The surface this binder covers is a patch of strands and loops, mixing arginines with hydrophobic side chains, on a DUF2283 domain-containing protein from Actinomycetota. The binder is an antibody Fv with a heavy and a light chain.

Target, possibly one domain of the protein: MSLRAGPYTFNHVTYDGPSDVLYAAIASPGAAAERRPTPEAHVLRFDSRGRFAGIILVSPREQLEREGGVFISLPDGSRARVQGFDRLLGDTNEY

Starting design: VH: QVQLQQSGAELVRPGTSVKISCKASGYTFTDYSMGWVKQRPGHGLEWIGDILALIGYINYNEKFKGKATLTADTSSSTAYMQLSSLTSEDSAVYFCATWLEGNLYWGQGTTLTVSS VL: DIQMTQSSSSFSVSLGDRTTITCKASEDIDDYVAWFQQKPGNAPRLLISGADILATGVPSRFSGSGSGKDYTLSITSLQTEDVATYYCQQSFSDTYTFGGGTKLEIK

Folding the sequences together gives this model.
Amino acid sequence: MSLRAGPYTFNHVTYDGPSDVLYAAIASPGAAAERRPTPEAHVLRFDSRGRFAGIILVSPREQLEREGGVFISLPDGSRARVQGFDRLLGDTNEY
Amino acid sequence: QVQLQQSGAELVRPGTSVKISCKASGYTFTDYSMGWVKQRPGHGLEWIGDILALIGYINYNEKFKGKATLTADTSSSTAYMQLSSLTSEDSAVYFCATWLEGNLYWGQGTTLTVSS
Amino acid sequence: DIQMTQSSSSFSVSLGDRTTITCKASEDIDDYVAWFQQKPGNAPRLLISGADILATGVPSRFSGSGSGKDYTLSITSLQTEDVATYYCQQSFSDTYTFGGGTKLEIK
Repeated sequence: MSLRAGPYTFNHVTYDGPSDVLYAAIASPGAAAERRPTPEAHVLRFDSRGRFAGIILVSPREQLEREGGVFISLPDGSRARVQGFDRLLGDTNEY
Repeated sequence: QVQLQQSGAELVRPGTSVKISCKASGYTFTDYSMGWVKQRPGHGLEWIGDILALIGYINYNEKFKGKATLTADTSSSTAYMQLSSLTSEDSAVYFCATWLEGNLYWGQGTTLTVSS
Repeated sequence: DIQMTQSSSSFSVSLGDRTTITCKASEDIDDYVAWFQQKPGNAPRLLISGADILATGVPSRFSGSGSGKDYTLSITSLQTEDVATYYCQQSFSDTYTFGGGTKLEIK
């Protein structure tokens, strides 16, 4: 399952339901050397070559319930809705 | 211009706790994560974890969960690492470090000695 | 955790020679490798990131190469200030790990 935000597709997605934290990477899991916060209190990840490598969504289920969507500011400053997270929750069927 | 100034050396008894500080200057503290590294003779370098102070996001090495607690004070641009239930295994030099814009900046190190 | 192995703990090398230091990962880490230099009493210094990207202010006699699981740090024209311990590190996973270090000494 993948997630999308703006022009980016994240092909490596891991969701930790108990902590409500989602890890999403463009090319490889965990490929990041630098972390930067977003206004939405999420994390941008950049690899050791300075390329945008992925995101960490902090409490995305809580945000979805509170705000009706999950949003993140991308490296170019544009704000995007994260697409595919609600489908991921449905497929994993958290108890 | 980027500077990380760590607190001084600590000599403590087993079973106590210690809190090491890392004061940052020369950059926007809340824009970048602060990492912590343990160096013990014979064991090389071990990454402990990092904290993104603006949002309170912490990424721990699982080996150090329960041993290390990372906090930050954004008003003073200071990161903290507390080590609990100290043993001789915790005797080491501890570094703070931050990666920003293609460079890695280190504190000077804090030597912790745990001695009965 | 991803293990990083530096099979040689020390080398003795003549001034002016070329030397290489190797690091092997327990799994493919897609070039997410950094190399550090450390002298006694000092913090580590970043030399190379992303397997082959020279850090700012590092002399061009240092270079990095490799892919997959196998990575090298090369030093050409070895100088006295290059006497140090060298570590590799992977950042492929969120649990960063270091090699055990390789100490360079002068013959």

Residues are numbered sequentially along each chain, not by an antibody scheme. Binder residues are marked heavy or light, and all others belong to the target. Every structure and binding outcome here is a computational estimate, and none has been measured.

## Design 1: heavy 55

Problem: What happens when heavy p.Ile55Leu swaps one isomer for another in CDR-H2?

Solution: The result is a large predicted loss. Heavy Ile55 rests against Pro37 and Ala41, whereas leucine yields no reliable model of the complex. The position of the branch may matter, though no new contacts are available to confirm this. The starting design remains the running best.

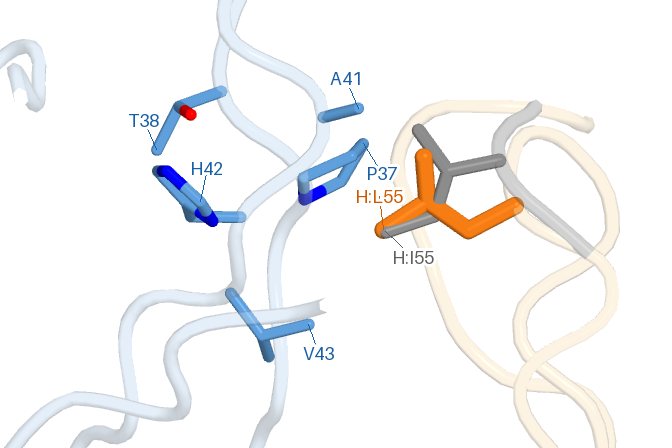
Heavy p.Ile55Leu beside Pro37 and Ala41, with the old side chain gray, the new one orange and target residues blue. Dashes in these pictures mark polar contacts in a single prediction; the discussion ignores those that don't recur across predictions.

## Design 2: light 96

Problem: How does light p.Tyr96Gln, a slimmer polar side chain in CDR-L3, compare?

Solution: The score is essentially unchanged. Light Tyr96 hydrogen-bonds to Arg35 and the Ala32 backbone, while glutamine only grazes Arg35. Elsewhere, heavy Tyr57 reaches Val58 and light Phe92 leaves Ser28. The tyrosine's bonds appear dispensable, but the mutation is not kept.

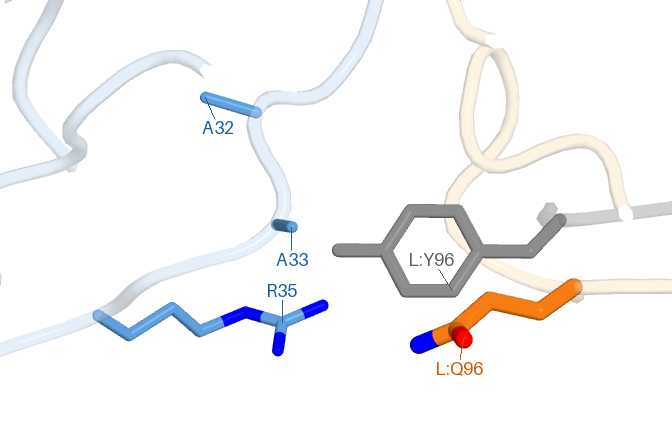
Light p.Tyr96Gln with Ala32, Ala33 and Arg35.

## Design 3: heavy 50

Problem: What follows when heavy p.Asp50Ala removes a charge from CDR-H2?

Solution: This is a far poorer predicted binder. Heavy Asp50 forms a salt bridge with Arg35, and with alanine the complex cannot be placed with confidence. The arginine probably needs this countercharge, so aspartate stays.

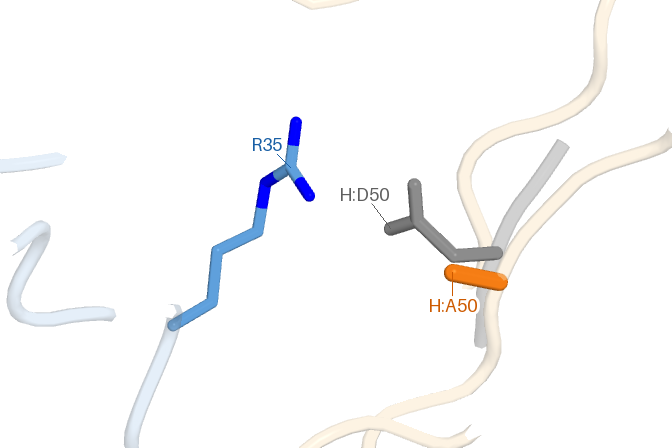
Heavy p.Asp50Ala beside Arg35.

## Design 4: heavy 57, light 32 and light 96

Problem: How do heavy p.Tyr57Phe and light p.Tyr32Asp/p.Tyr96Gln fare together, spanning CDR-H2, CDR-L1 and CDR-L3?

Solution: The combination is superior by the score and becomes the running best. Heavy Tyr57 lies against Val43 and Ile56; without the hydroxyl, the ring also reaches Val21, Tyr23 and Val58, a largely hydrophobic patch. Light 32 trades its contacts with Ala31 and Asp47 for hydrogen bonds to Ser48, despite bringing a like charge near Asp47. Light Gln96 nestles against Ala32 and keeps the bond to its backbone, but not the one to Arg35.

Glutamine alone makes no difference in design 2, which points toward the other mutations or their combination. This comparison cannot divide the credit.

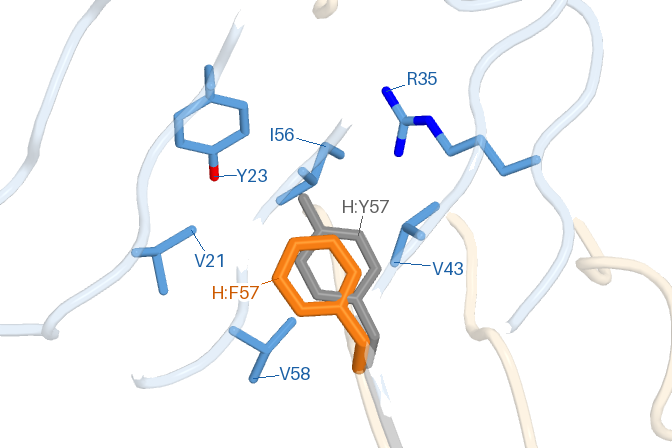
Heavy p.Tyr57Phe with Val21, Tyr23, Val43, Ile56 and Val58.

## Design 5: heavy 32, heavy 52 and light 96

Problem: What do larger aromatics do in CDR-H1, CDR-H2 and CDR-L3, with heavy p.Tyr32Trp/p.Leu52Tyr and light p.Gln96Phe?

Solution: They bring a large predicted loss. In the running best, heavy Tyr32 lies along Glu34 and Arg36, heavy Leu52 meets Arg36, Pro37 and Val43, and light Gln96 bonds to the Ala32 backbone. The mutant gives no dependable structure. Crowding is plausible, but no single mutation can be blamed, and all are dropped.

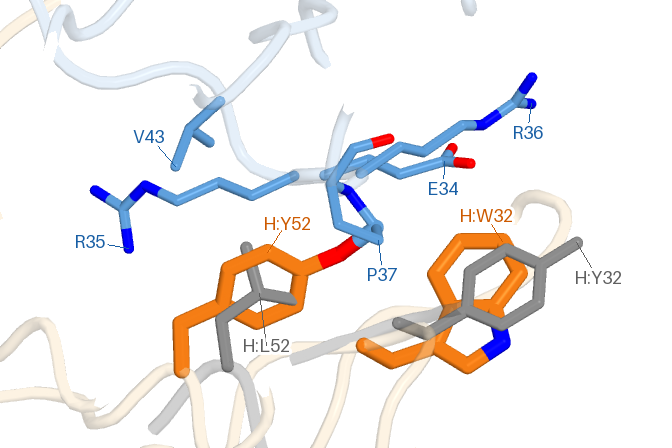
Heavy p.Tyr32Trp/p.Leu52Tyr near Glu34, Arg36, Pro37 and Val43.

## Design 6: light 91

Problem: What comes of light p.Ser91Leu, a larger, nonpolar side chain in CDR-L3?

Solution: It gives a better predicted binder and is carried forward. Light Ser91 touches Ala33 and makes a backbone hydrogen bond with Ala32. Leucine preserves both and also presses against Ala32. Covering these small nonpolar residues seems to outweigh losses elsewhere, as heavy Asn59 leaves Arg35 and heavy Trp99 loses its bond to the Ala33 backbone.

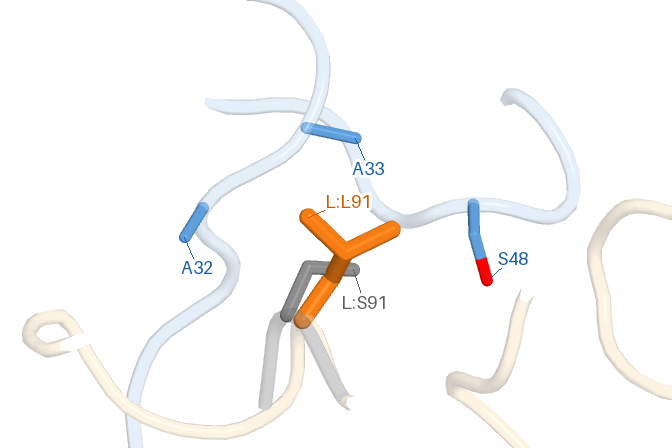
Light p.Ser91Leu with Ala32, Ala33 and Ser48.

## Design 7: light 92

Problem: Does the hydroxyl added to CDR-L3 by light p.Phe92Tyr change anything?

Solution: The two designs are about level by the score. Either ring sits against Ser28 and Pro29. Tyrosine also shows a hydrogen bond to Gly30, but this joins backbone to backbone and does not use the hydroxyl. Phenylalanine stays.

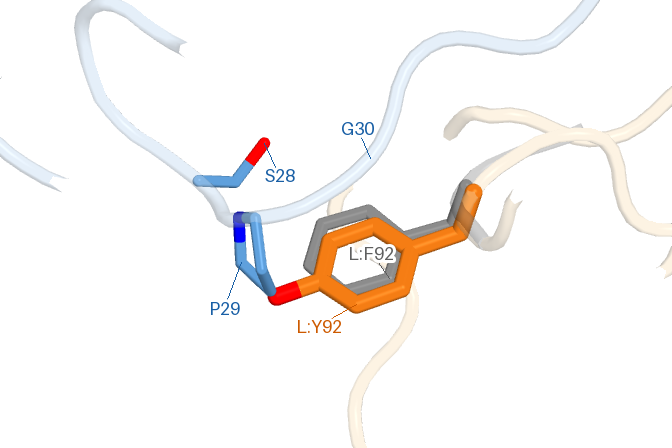
Light p.Phe92Tyr with Ser28, Pro29 and Gly30.

## Design 8: heavy 52

Problem: What is the effect of shortening a CDR-H2 side chain with heavy p.Leu52Val?

Solution: A predicted gain makes this the running best. Heavy Leu52 touches Pro37 and Val43, while valine touches only Pro37, and light Val33 loses a backbone bond to Ser48. The contacts do not explain the gain, although a compact side chain may fit with less strain.

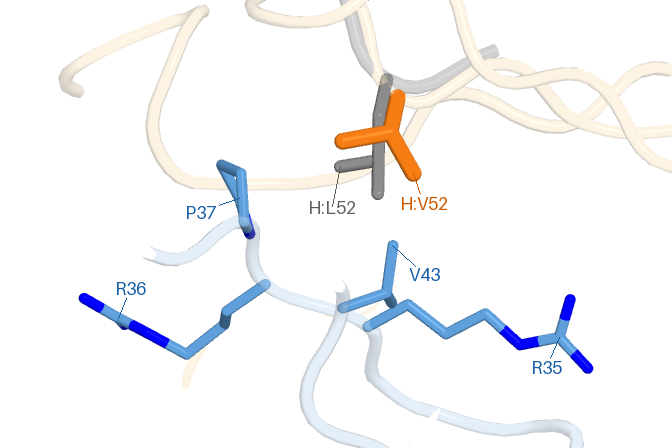
Heavy p.Leu52Val near Arg36, Pro37 and Val43.

## Design 9: heavy 33, heavy 52 and light 94

Problem: How do heavy p.Ser33Trp/p.Val52Lys and light p.Asp94Gly, in CDR-H1, CDR-H2 and CDR-L3, work together?

Solution: The design is far inferior by the score and is set aside. Heavy Trp33 leans on Arg35 and Ile56 but lacks serine's backbone bond with Arg35. Heavy Lys52 gives up Pro37 and only brushes Val43. Light Gly94 cannot make aspartate's salt bridges to Arg35 and Arg45.

Heavy Tyr32 also loses Glu34 and Arg36, and a new salt bridge from light Asp30 to Arg51 does not compensate. Removing an acid and adding a base near arginines probably hurts, but the mutations are not separated.

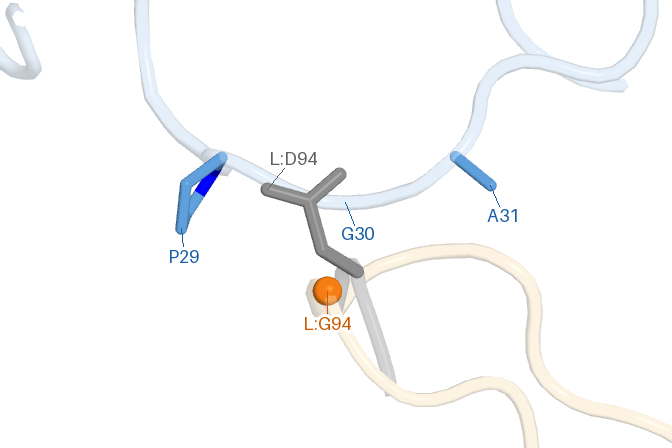
Light p.Asp94Gly near Pro29, Gly30 and Ala31, with the old binder laid onto the new pose.

## Design 10: heavy 54

Problem: What does an aromatic ring do in CDR-H2 with heavy p.Leu54Tyr?

Solution: There is no clear predicted gain or loss. Leucine and tyrosine both rest on Pro37, and the ring finds no further partner. The position seems tolerant of size, and leucine is retained.

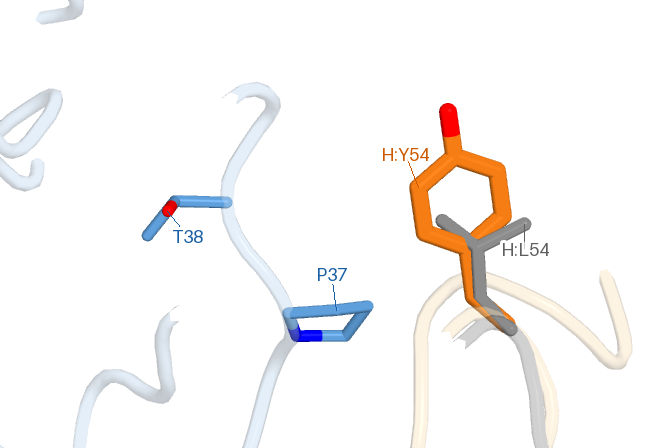
Heavy p.Leu54Tyr beside Pro37 and Thr38.

## Design 11: light 94

Problem: What happens when light p.Asp94Glu lengthens an acid in CDR-L3?

Solution: Predicted binding holds steady. Glutamate preserves the salt bridges to Arg35 and Arg45 and also touches Tyr23. Added backbone bonds from light Val33 and light Phe92 bring no evident benefit. Charge appears to matter more than reach, and aspartate stays.

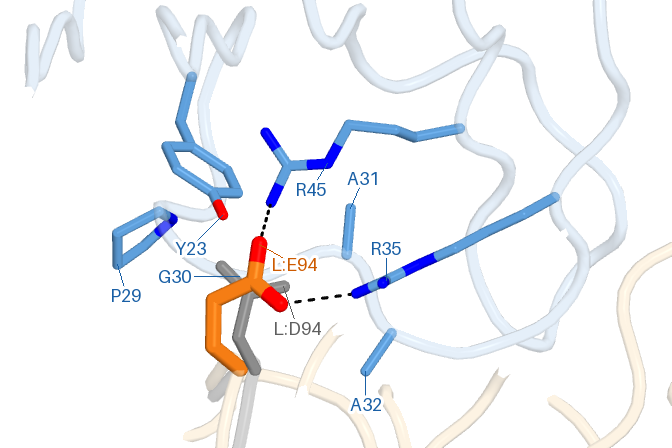
Light p.Asp94Glu with Tyr23, Arg35 and Arg45.

## Design 12: light 92

Problem: How does CDR-L3 respond when light p.Phe92Leu replaces a ring with a branched chain?

Solution: The result is a comparable predicted binder. Leucine gives up the ring's packing against Ser28 and Pro29, keeps the backbone bond with Gly30 seen in the running best, and adds one with Ala31. Light Asp30 gains a bond to Ser28. The ring seems replaceable, but the running best stands.

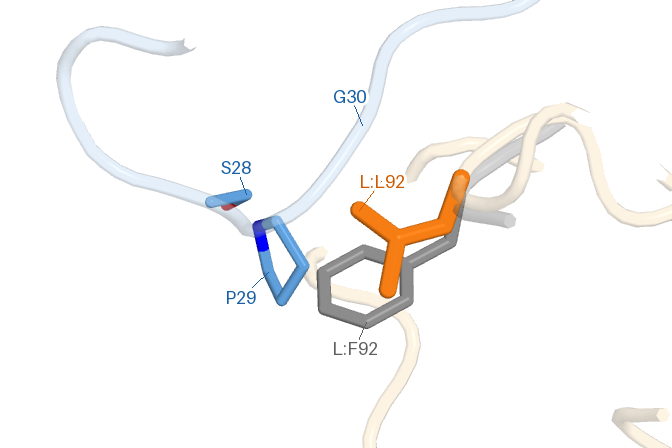
Light p.Phe92Leu with Ser28, Pro29 and Gly30.

## Design 13: light 92

Problem: How does light p.Phe92Tyr fare now that heavy Val52 is present?

Solution: Again the score hardly moves. Both rings meet Ser28 and Pro29, and both residues bond through the backbone to Gly30. The hydroxyl finds no partner, and the mutation is not kept.

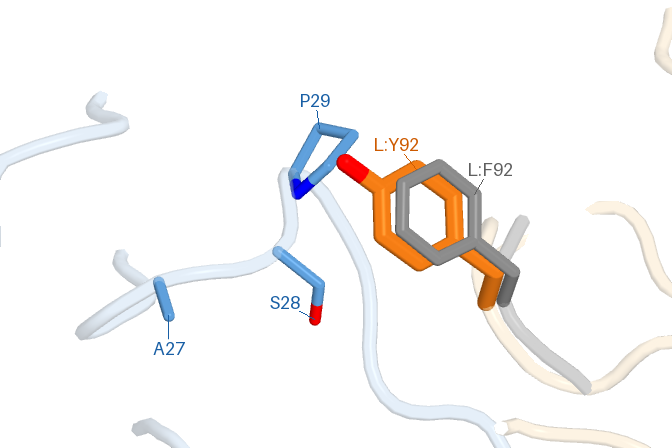
Light p.Phe92Tyr near Ala27, Ser28 and Pro29.

## Design 14: light 32

Problem: What does reversing a CDR-L1 charge with light p.Asp32Arg do?

Solution: It produces a much poorer predicted binder. Arginine forms a salt bridge with Asp47 but abandons aspartate's hydrogen bonds to the side chain and backbone of Ser48. Light Leu91 also loses Ala32, and heavy Tyr32 its bond to Arg36. The long side chain seems to unsettle the interface by more than the charge pair repays. Aspartate remains.

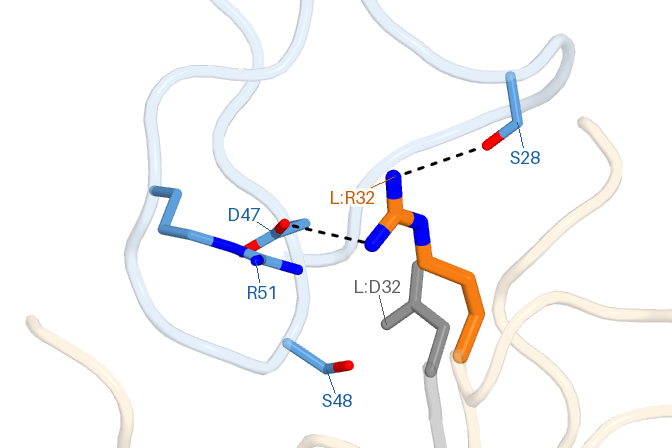
Light p.Asp32Arg with Asp47, Ser48 and Arg51.

## Design 15: light 32

Problem: What if light p.Asp32Tyr restores the starting residue?

Solution: The reversion is inferior by the score and is not adopted. Tyrosine touches Ala31 but makes no bonds to Ser48, and light Ser49 and light Gly50 lose their bonds to that residue's backbone too. This isolates a benefit of aspartate, at least in the present background. As with arginine, the likely cost is a weaker hold on Ser48.

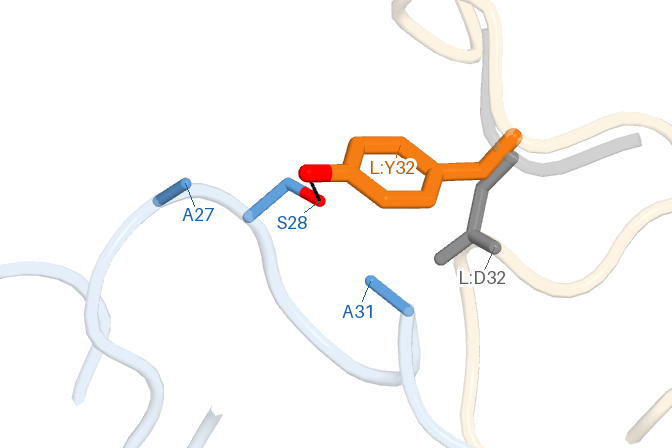
Light p.Asp32Tyr near Ser28 and Ala31, with the old binder laid onto the new pose.

## Design 16: light 50

Problem: What follows when light p.Gly50Leu adds a side chain to CDR-L2?

Solution: The outcome is a predicted loss. The backbone of light Gly50 hydrogen-bonds to Ser48 and Arg49, whereas leucine merely packs against them. Light Asp32 and light Ser49 also lose their bonds to the Ser48 backbone. Glycine probably allows a close approach that leucine blocks, and it stays.

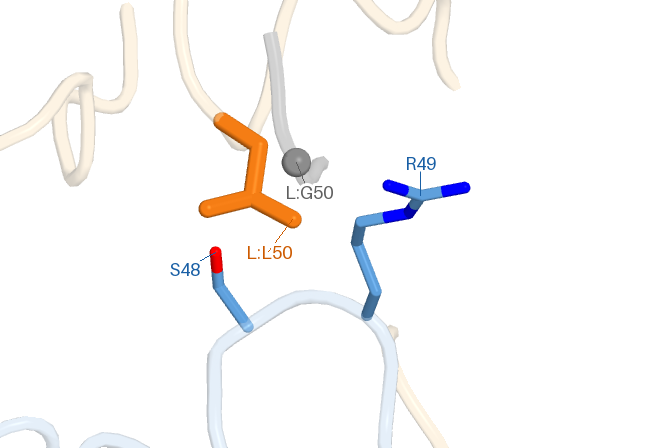
Light p.Gly50Leu with Ser48 and Arg49.

## What the target wants

The overall best is design 8, carrying heavy p.Leu52Val/p.Tyr57Phe and light p.Tyr32Asp/p.Ser91Leu/p.Tyr96Gln. It is a far better predicted binder than the start, with a confidently modelled interface.

Final design: VH: QVQLQQSGAELVRPGTSVKISCKASGYTFTDYSMGWVKQRPGHGLEWIGDIVALIGFINYNEKFKGKATLTADTSSSTAYMQLSSLTSEDSAVYFCATWLEGNLYWGQGTTLTVSS VL: DIQMTQSSSSFSVSLGDRTTITCKASEDIDDDVAWFQQKPGNAPRLLISGADILATGVPSRFSGSGSGKDYTLSITSLQTEDVATYYCQQLFSDTQTFGGGTKLEIK

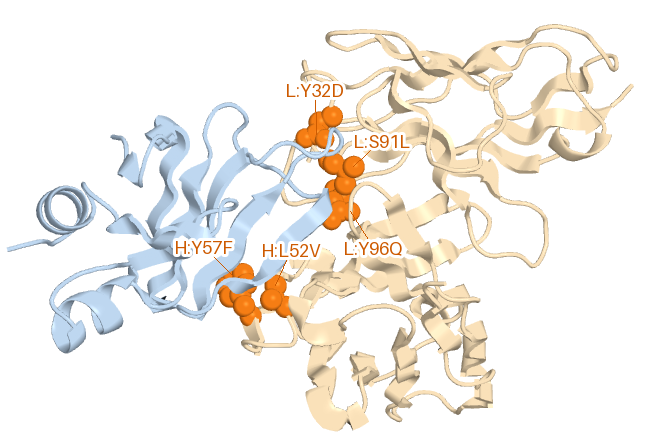
The final complex, with the target pale blue, the binder pale orange and side chains that differ from the start as orange spheres.

The predictions favor acids facing the target's arginines: heavy Asp50 at Arg35, and aspartate or glutamate at light 94 for Arg35 and Arg45. Around Ser48 they favor close hydrogen bonding, supplied by light Asp32, light Ser49 and light Gly50.

Nonpolar positions call for particular shapes: leucine at light 91 over Ala32 and Ala33, valine at heavy 52 against Pro37, and isoleucine at heavy 55 beside Ala41. Heavy Phe57 suits the patch of Val21, Ile56 and Val58, though it is never tested alone. Heavy Tyr32 and heavy Trp99 complete the packing along Ala33, Glu34 and Arg36. Heavy 54, light 92 and light 96 each tolerate some substitution.

The predictions argue against removing the charge at heavy 50, placing leucine at heavy 55, or adding bulk at light 32 or light 50, even when it buys a salt bridge or new packing. Large residues at heavy 32, 33 and 52 also warrant caution, although that evidence comes only from combined mutations.